A nanobody against a DUF2188 domain from Caulobacterales

The surface covered by the binder is a patch of β-strands and adjoining loops on a DUF2188 domain-containing protein from Caulobacterales. It combines nonpolar side chains, exposed backbone and an acidic loop. The binder is a nanobody, numbered sequentially along its chain rather than by an antibody scheme. All structures and outcomes here are computed predictions, plausible but untested by experiment.

Target sequence: MALLISVAPTGDGWAVSSDVLENDLTFERGGRAEAAARSLAGRWAEKGANAEVRIFLKDGALAGRILHPAYGRPEVLAG

Starting nanobody: DVQLQASGGGSVQAGGSLRLSCVASQNISLFDSIGWYRQVPGSQRERVALISRRRIKYAGSVEGRFTISRDNAKNSIYLQMNNLKPEDSAVYYCRAIGERFYWGQGTQVTVSS

The predicted pose of the binder on its target:
Amino acid sequence: MALLISVAPTGDGWAVSSDVLENDLTFERGGRAEAAARSLAGRWAEKGANAEVRIFLKDGALAGRILHPAYGRPEVLAG
Amino acid sequence: DVQLQASGGGSVQAGGSLRLSCVASQNISLFDSIGWYRQVPGSQRERVALISRRRIKYAGSVEGRFTISRDNAKNSIYLQMNNLKPEDSAVYYCRAIGERFYWGQGTQVTVSS
Repeated sequence: MALLISVAPTGDGWAVSSDVLENDLTFERGGRAEAAARSLAGRWAEKGANAEVRIFLKDGALAGRILHPAYGRPEVLAG
Repeated sequence: DVQLQASGGGSVQAGGSLRLSCVASQNISLFDSIGWYRQVPGSQRERVALISRRRIKYAGSVEGRFTISRDNAKNSIYLQMNNLKPEDSAVYYCRAIGERFYWGQGTQVTVSS
């Protein structure tokens, strides 16, 4: 079962949410939130967990999915 | 699409209680997470309580006073807020994340000293 990491808007900013985080990571800009989410996913993948980053648009639509396979390199998913 | 409808806000004296409700237009078991956030003007929204597929999480400032629960038959989550303090005053929002993310409209909670 993959570790899910979500990047979503929060009114005035952006947040990274995941079961591995006790608190959301908050950012003013979506690019910073996305970078943090991909870094987190990469660290867990290096430890042998499959991880998936889901990036959402302001309207709630899924903008992208990035799979970080255990011990592998990230792969953008089609959908 | 999916709608989240939050209600139950109001004004109470410090030490009082309120119960917030959030009703979803779809089966809430389909979300990866659903929960409550709050925001005061000039600050970012902060997580108050969250139900994920694996666990329930609370902000430290509300633990022991607030309880999140869900009723799948009514597609609803609730936030029971006891022993309210003036610093709990905020607009409370429900949020769900699944194949899409959703924010409900806010409900104002005001706690007077």

Initially, the nanobody's CDR2 and nearby framework face the target's acidic D19, E22 and D24, while CDR3 lies against the target's F56 and the loop around G60. Each round edits the nanobody and compares it with the reference, the best design so far.

Round 1 tests D32P+F101G, and predicted binding weakens. In the reference, D32 of CDR1 forms a salt bridge with the target's R54, while F101 of CDR3 packs against the target's A8, P9, F56, K58 and G60. The variant cannot be placed confidently. Losing either the charge or the ring could be responsible.

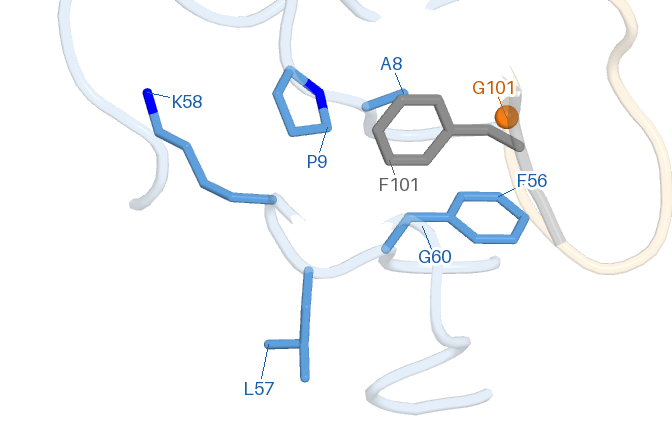
F101G, laid onto the earlier design's pose near target A8, P9, F56 and G60, with the old side chain gray, the new residue orange and target residues blue. In every panel, a dashed line is a polar contact in that particular model; the discussion ignores those that don't recur across predictions.

With R54P+G98E, in round 2, the target is expected to be held more weakly. The binder's R54, in CDR2, rests on target D19, and G98 of CDR3 grazes target R54 and F56. No reliable arrangement emerges for the variant. Proline may distort CDR2, or glutamate may crowd the space beside CDR3.

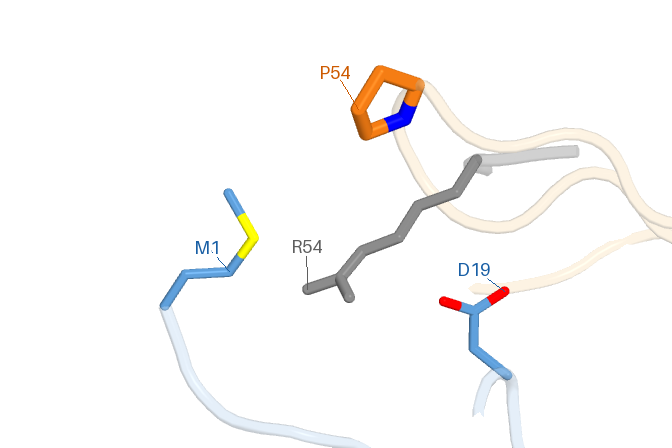
R54P beside target M1 and D19.

Round 3 gives the R54K variant, predicted to associate about as readily as the reference. Lysine keeps the charge but only brushes target D19, and framework Y37 gains packing against target D24. Close packing by arginine thus seems dispensable. The reference stands.

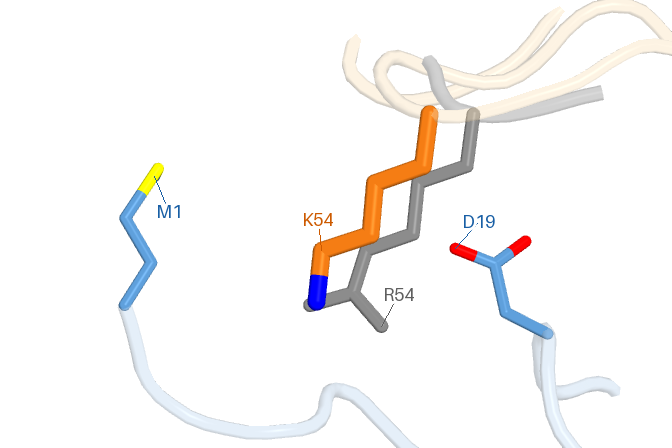
R54K beside target M1 and D19.

For S52R+G98W, in round 4, the prediction is weaker binding. The small S52 of CDR2 hydrogen-bonds to target D19, and G98 sits just off target F56. Both replacements are much bulkier and may not fit, although without a dependable model of the complex neither can be singled out.

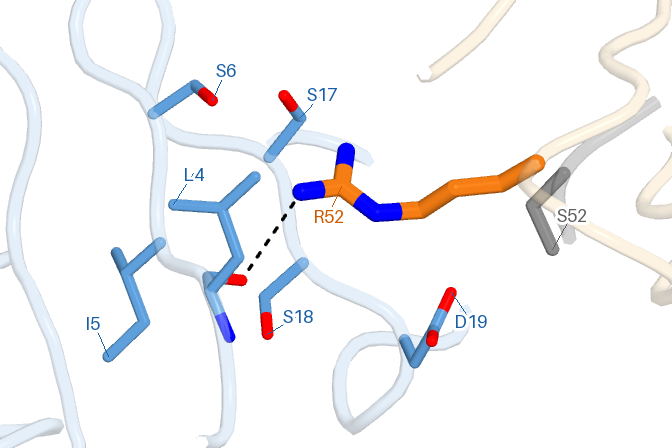
S52R near target L4, S6, S17 and D19.

Should R95S+R100Y be adopted in round 5, the computed hold on the target loosens. Both arginines belong to CDR3: R95 hydrogen-bonds to target S17, while R100 bonds to the backbone of target D59 and lies along G60 and A61. The variant's position is uncertain, and either replacement may sacrifice a long hydrogen-bond donor that the site uses.

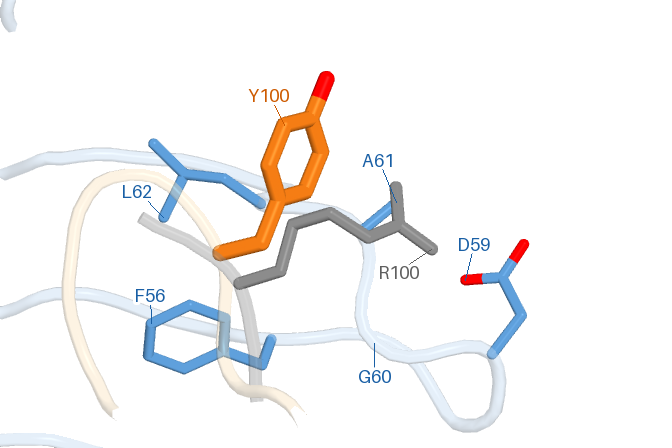
R100Y near target D59, G60 and A61.

The I97S variant of round 6 is modelled to bind about as well as the reference. Isoleucine at this CDR3 position packs against target S6 and F56, which serine scarcely reaches. The contacts do not explain why the loss is tolerated, and the edit is not kept.

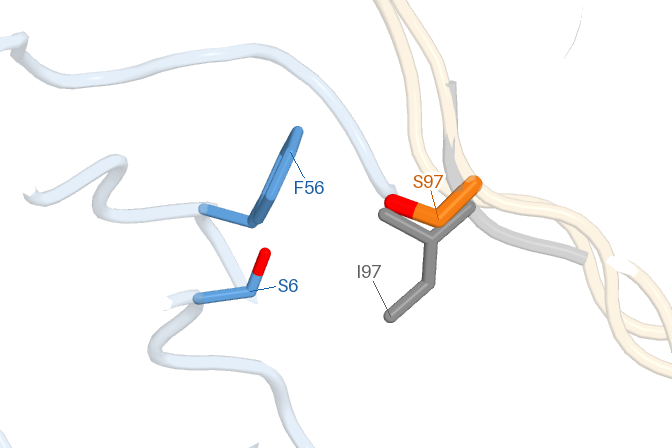
I97S beside target S6 and F56.

Round 7 tests R54I, and predicted binding is essentially unchanged. Isoleucine rests on target D19 as arginine does, suggesting that the binder needs no positive charge at position 54 in this design. The starting nanobody remains the reference.

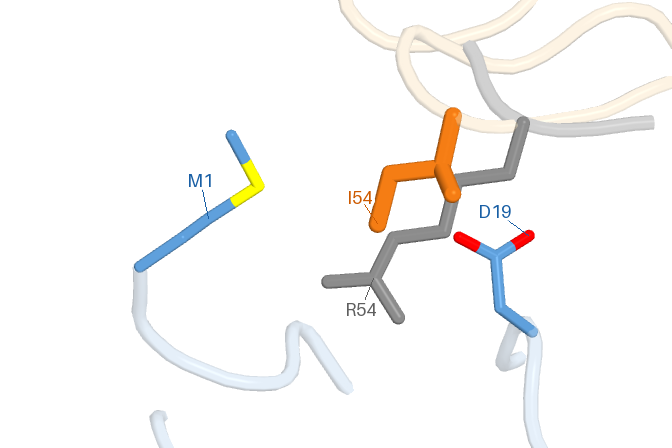
R54I beside target M1 and D19.

With F101I, in round 8, the target is expected to be held more tightly. Isoleucine retains the packing on target F56 and G60 and the backbone hydrogen bond with G60, but gives up target A8, P9 and K58. Elsewhere, the binder's R54 and R55 gain hydrogen bonds to target D19, while its Q44, K57 and R95 lose bonds to target T26, D19 and S17, respectively. The smaller side chain may let the nanobody settle differently. F101I is carried forward.

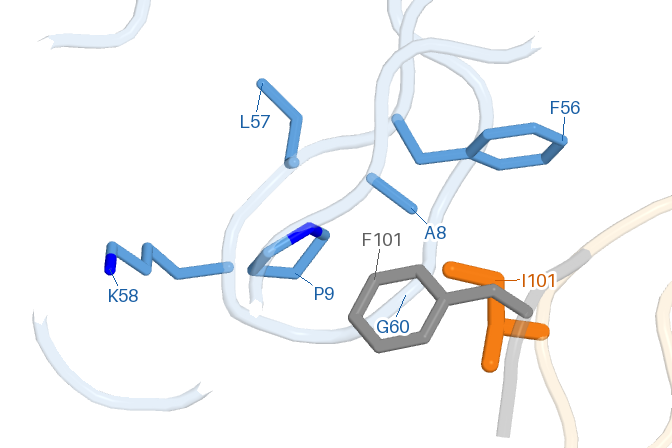
F101I near target A8, P9, F56 and G60.

Round 9 gives the S52T+R55P variant, predicted to associate far less readily than the reference. Binder S52 and R55 both hydrogen-bond to target D19, and R55 also packs against it and forms a salt bridge with target E22. The variant has no well-defined placement. Threonine preserves a hydroxyl, whereas proline removes a charge and constrains the backbone, but this round cannot separate their effects.

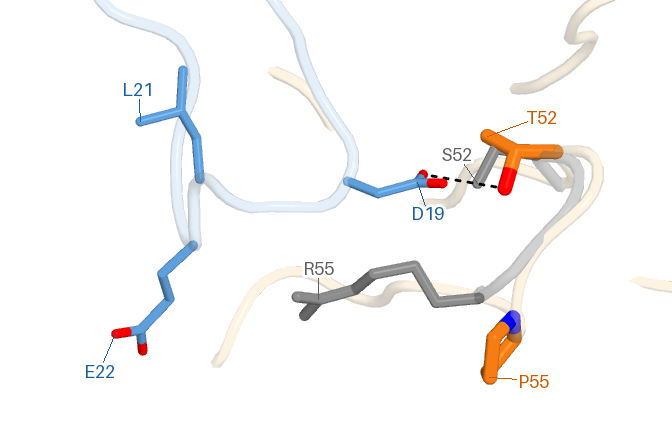
S52T+R55P near target D19, L21 and E22.

For R53F+R55G, in round 10, predicted binding improves. In CDR2, R53 hardly meets target D19, whereas F53 packs against target M1 and A2. G55 abandons the arginine's contacts with target D19 and E22. Binder Y37 gains a hydrogen bond and packing with target D24, and Q44 packs on target T26. Lost are binder R47's salt bridge with target D24, D32's packing on target L4 and R54's backbone bond to target D19. New nonpolar contact, a more flexible loop or both may outweigh these losses. The pair joins F101I in the reference.

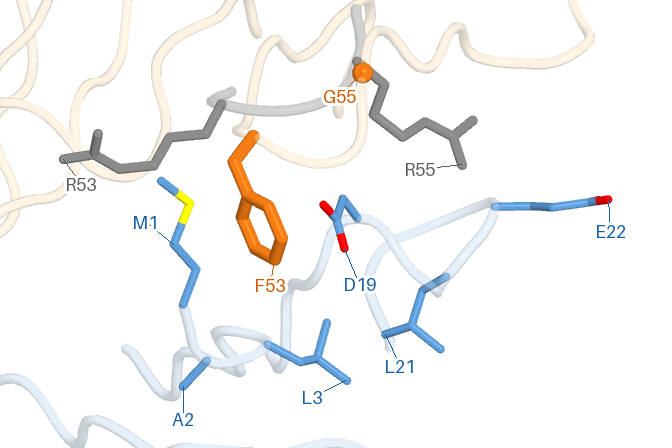
R53F+R55G near target M1, A2, D19 and E22.

Should S52N+R100F be adopted in round 11, the modelled hold on the target becomes much weaker, with no trustworthy structure for the complex. Asparagine alters the reach of the binder's hydrogen bond to target D19, and phenylalanine cannot donate R100's bond to the backbone of target D59. Either could account for the decline.

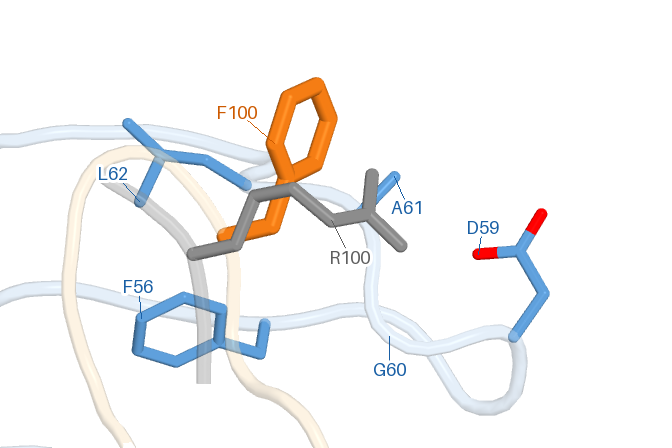
R100F near target D59, G60 and A61.

The L30R variant of round 12 is predicted to associate about as readily as the reference. Neither residue at this CDR1 position makes lasting contact with the target, which probably explains why the added charge matters little. Leucine stays.

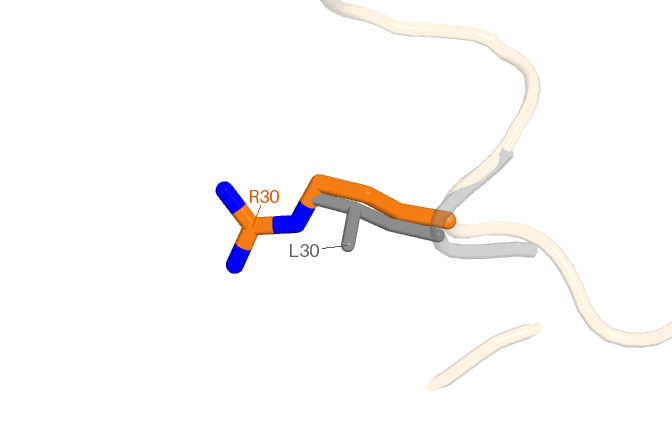
L30R, with no target residue close enough to be drawn.

Round 13 tests I101V, and predicted binding falls sharply. Binder I101 packs on target F56 and G60 and pairs with the G60 backbone, whereas the valine variant cannot be positioned with confidence. Valine is just one carbon smaller, so the site may require a minimum reach that isoleucine and phenylalanine both provide.

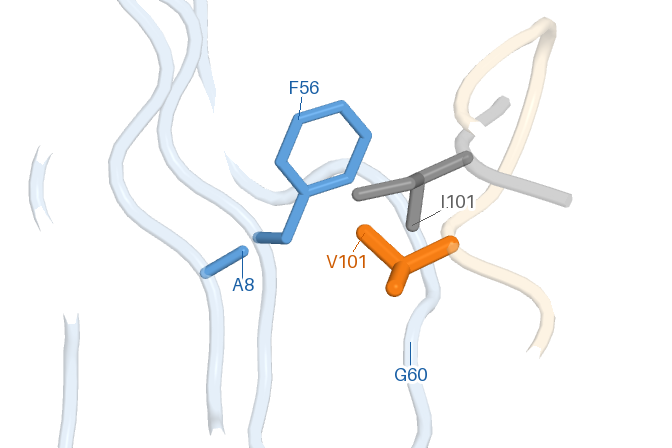
I101V near target A8, F56 and G60.

With S52T alone, in round 14, the target is expected to be held more tightly. Threonine keeps the hydrogen bond to target D19 and adds packing against it, plausibly through its extra methyl group, although binder Q44 loses its packing on target T26. This points to proline as the likelier liability in round 9, though the surrounding loop has since changed. S52T enters the reference.

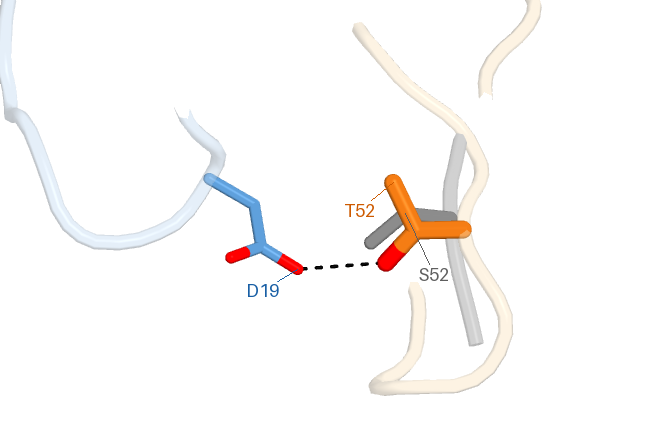
S52T beside target D19.

Round 15 gives the I97T variant, predicted to associate much less readily. Binder I97 now packs on target L4 and F56, and no convincing complex emerges with threonine. Polarity alone is an inadequate explanation, since serine is tolerated in round 6. The revised interface may depend more on this nonpolar contact than the starting one, where I97 meets target S6 rather than L4.

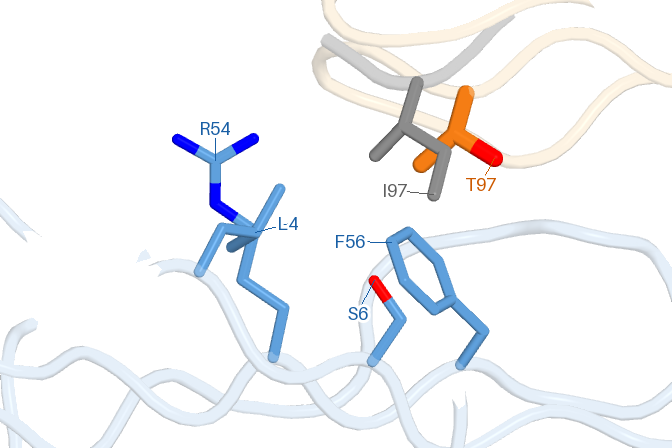
I97T near target L4, S6, R54 and F56.

For D32S+I101F, in round 16, the prediction is much weaker binding. Binder S32 loses the salt bridge with target R54 and only skims target L4. F101 retains the contacts with target F56 and G60 and adds A8. Binder Q44 regains packing on target T26, and K57 and W103 bond to the backbone of target D19 and P9, but I97 leaves target L4 and G98 loses its backbone bond to target R54. The pattern suggests a drift toward the starting arrangement, although the cost cannot be divided between the edits.

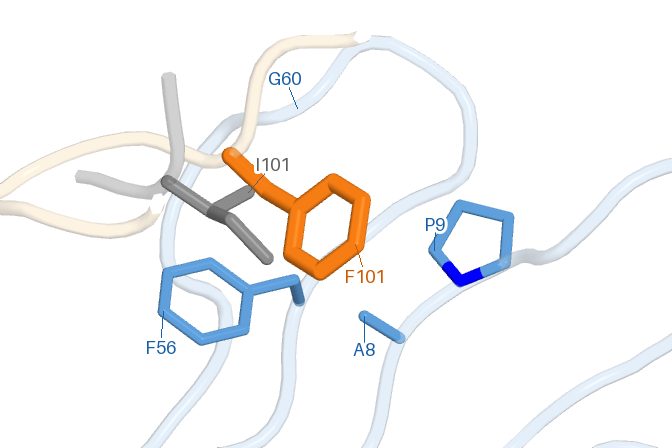
I101F near target A8, P9, F56 and G60.

Should I97M+R100Q be adopted in round 17, the computed hold on the target weakens greatly, and the variant's placement is unresolved. Methionine replaces a compact, branched contact on target L4 and F56 with a flexible chain. Glutamine is neutral and shorter than the arginine that reaches target D59. Either change might unseat CDR3.

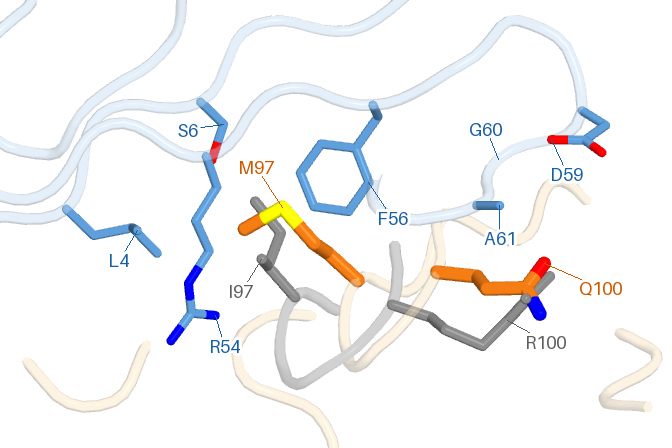
I97M+R100Q near target L4, F56, D59 and G60.

The K57E variant of round 18 is predicted to associate far less readily than the reference. In the reference, K57 of CDR2 forms a salt bridge with target E22, whereas glutamate makes only glancing contact with target D19. Reversing the charge probably turns attraction to this acidic loop into repulsion.

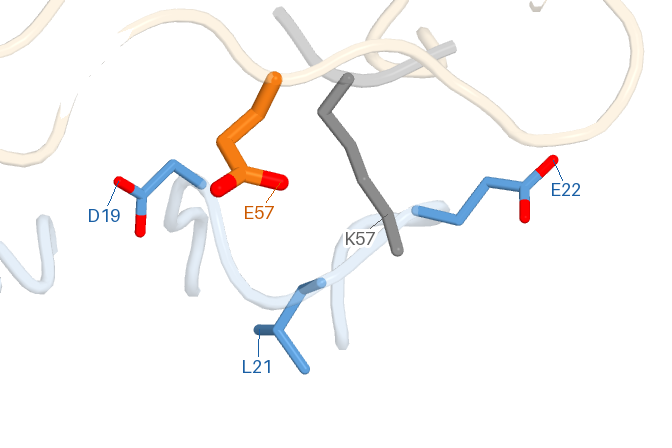
K57E near target D19, L21 and E22.

The best design overall is that of round 14, carrying S52T+R53F+R55G+F101I. It is predicted to bind far better than the starting nanobody, and its interface is modelled with moderate confidence.

Final nanobody: DVQLQASGGGSVQAGGSLRLSCVASQNISLFDSIGWYRQVPGSQRERVALITFRGIKYAGSVEGRFTISRDNAKNSIYLQMNNLKPEDSAVYYCRAIGERIYWGQGTQVTVSS

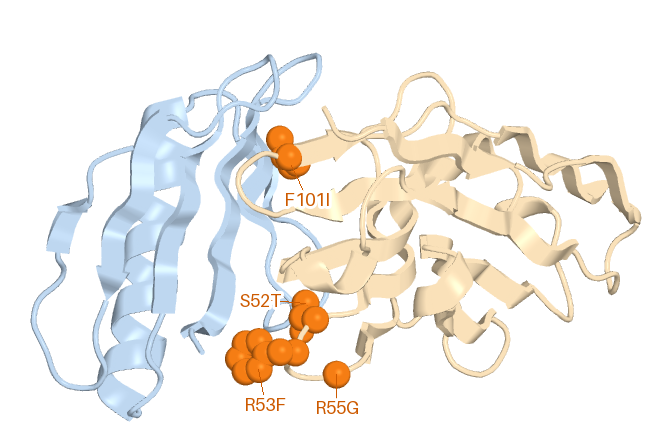
The final complex, with the target pale blue, the binder pale orange and the side chains that differ from the start as orange spheres.

Along the target's F56 and the loop around G60, the predictions favor isoleucine at binder positions 97 and 101, with backbone pairing between 101 and target G60. Valine at 101 and, in the later interface, threonine at 97 are best avoided. Binder R100, which reaches the backbone of target D59, and G98, whose backbone bonds to target R54, appear worth keeping, as do the links from binder D32 to target R54 and from binder R95 to target S17. The evidence for these four comes only from paired edits.

At the acidic loop, the predictions favor a small hydroxyl-bearing residue at binder position 52, preferably threonine, against target D19, and a positive side chain at 57 opposite target E22. Framework Y37 and R47 add hydrogen bonds to this loop but are not varied. Phenylalanine at 53, against target M1 and A2, is favored together with glycine at 55, while position 30 and, in the starting design, position 54 allow some latitude. The predictions argue against an acidic residue at 57 and, more tentatively, against proline in CDR2 or bulky side chains at 52 and 98.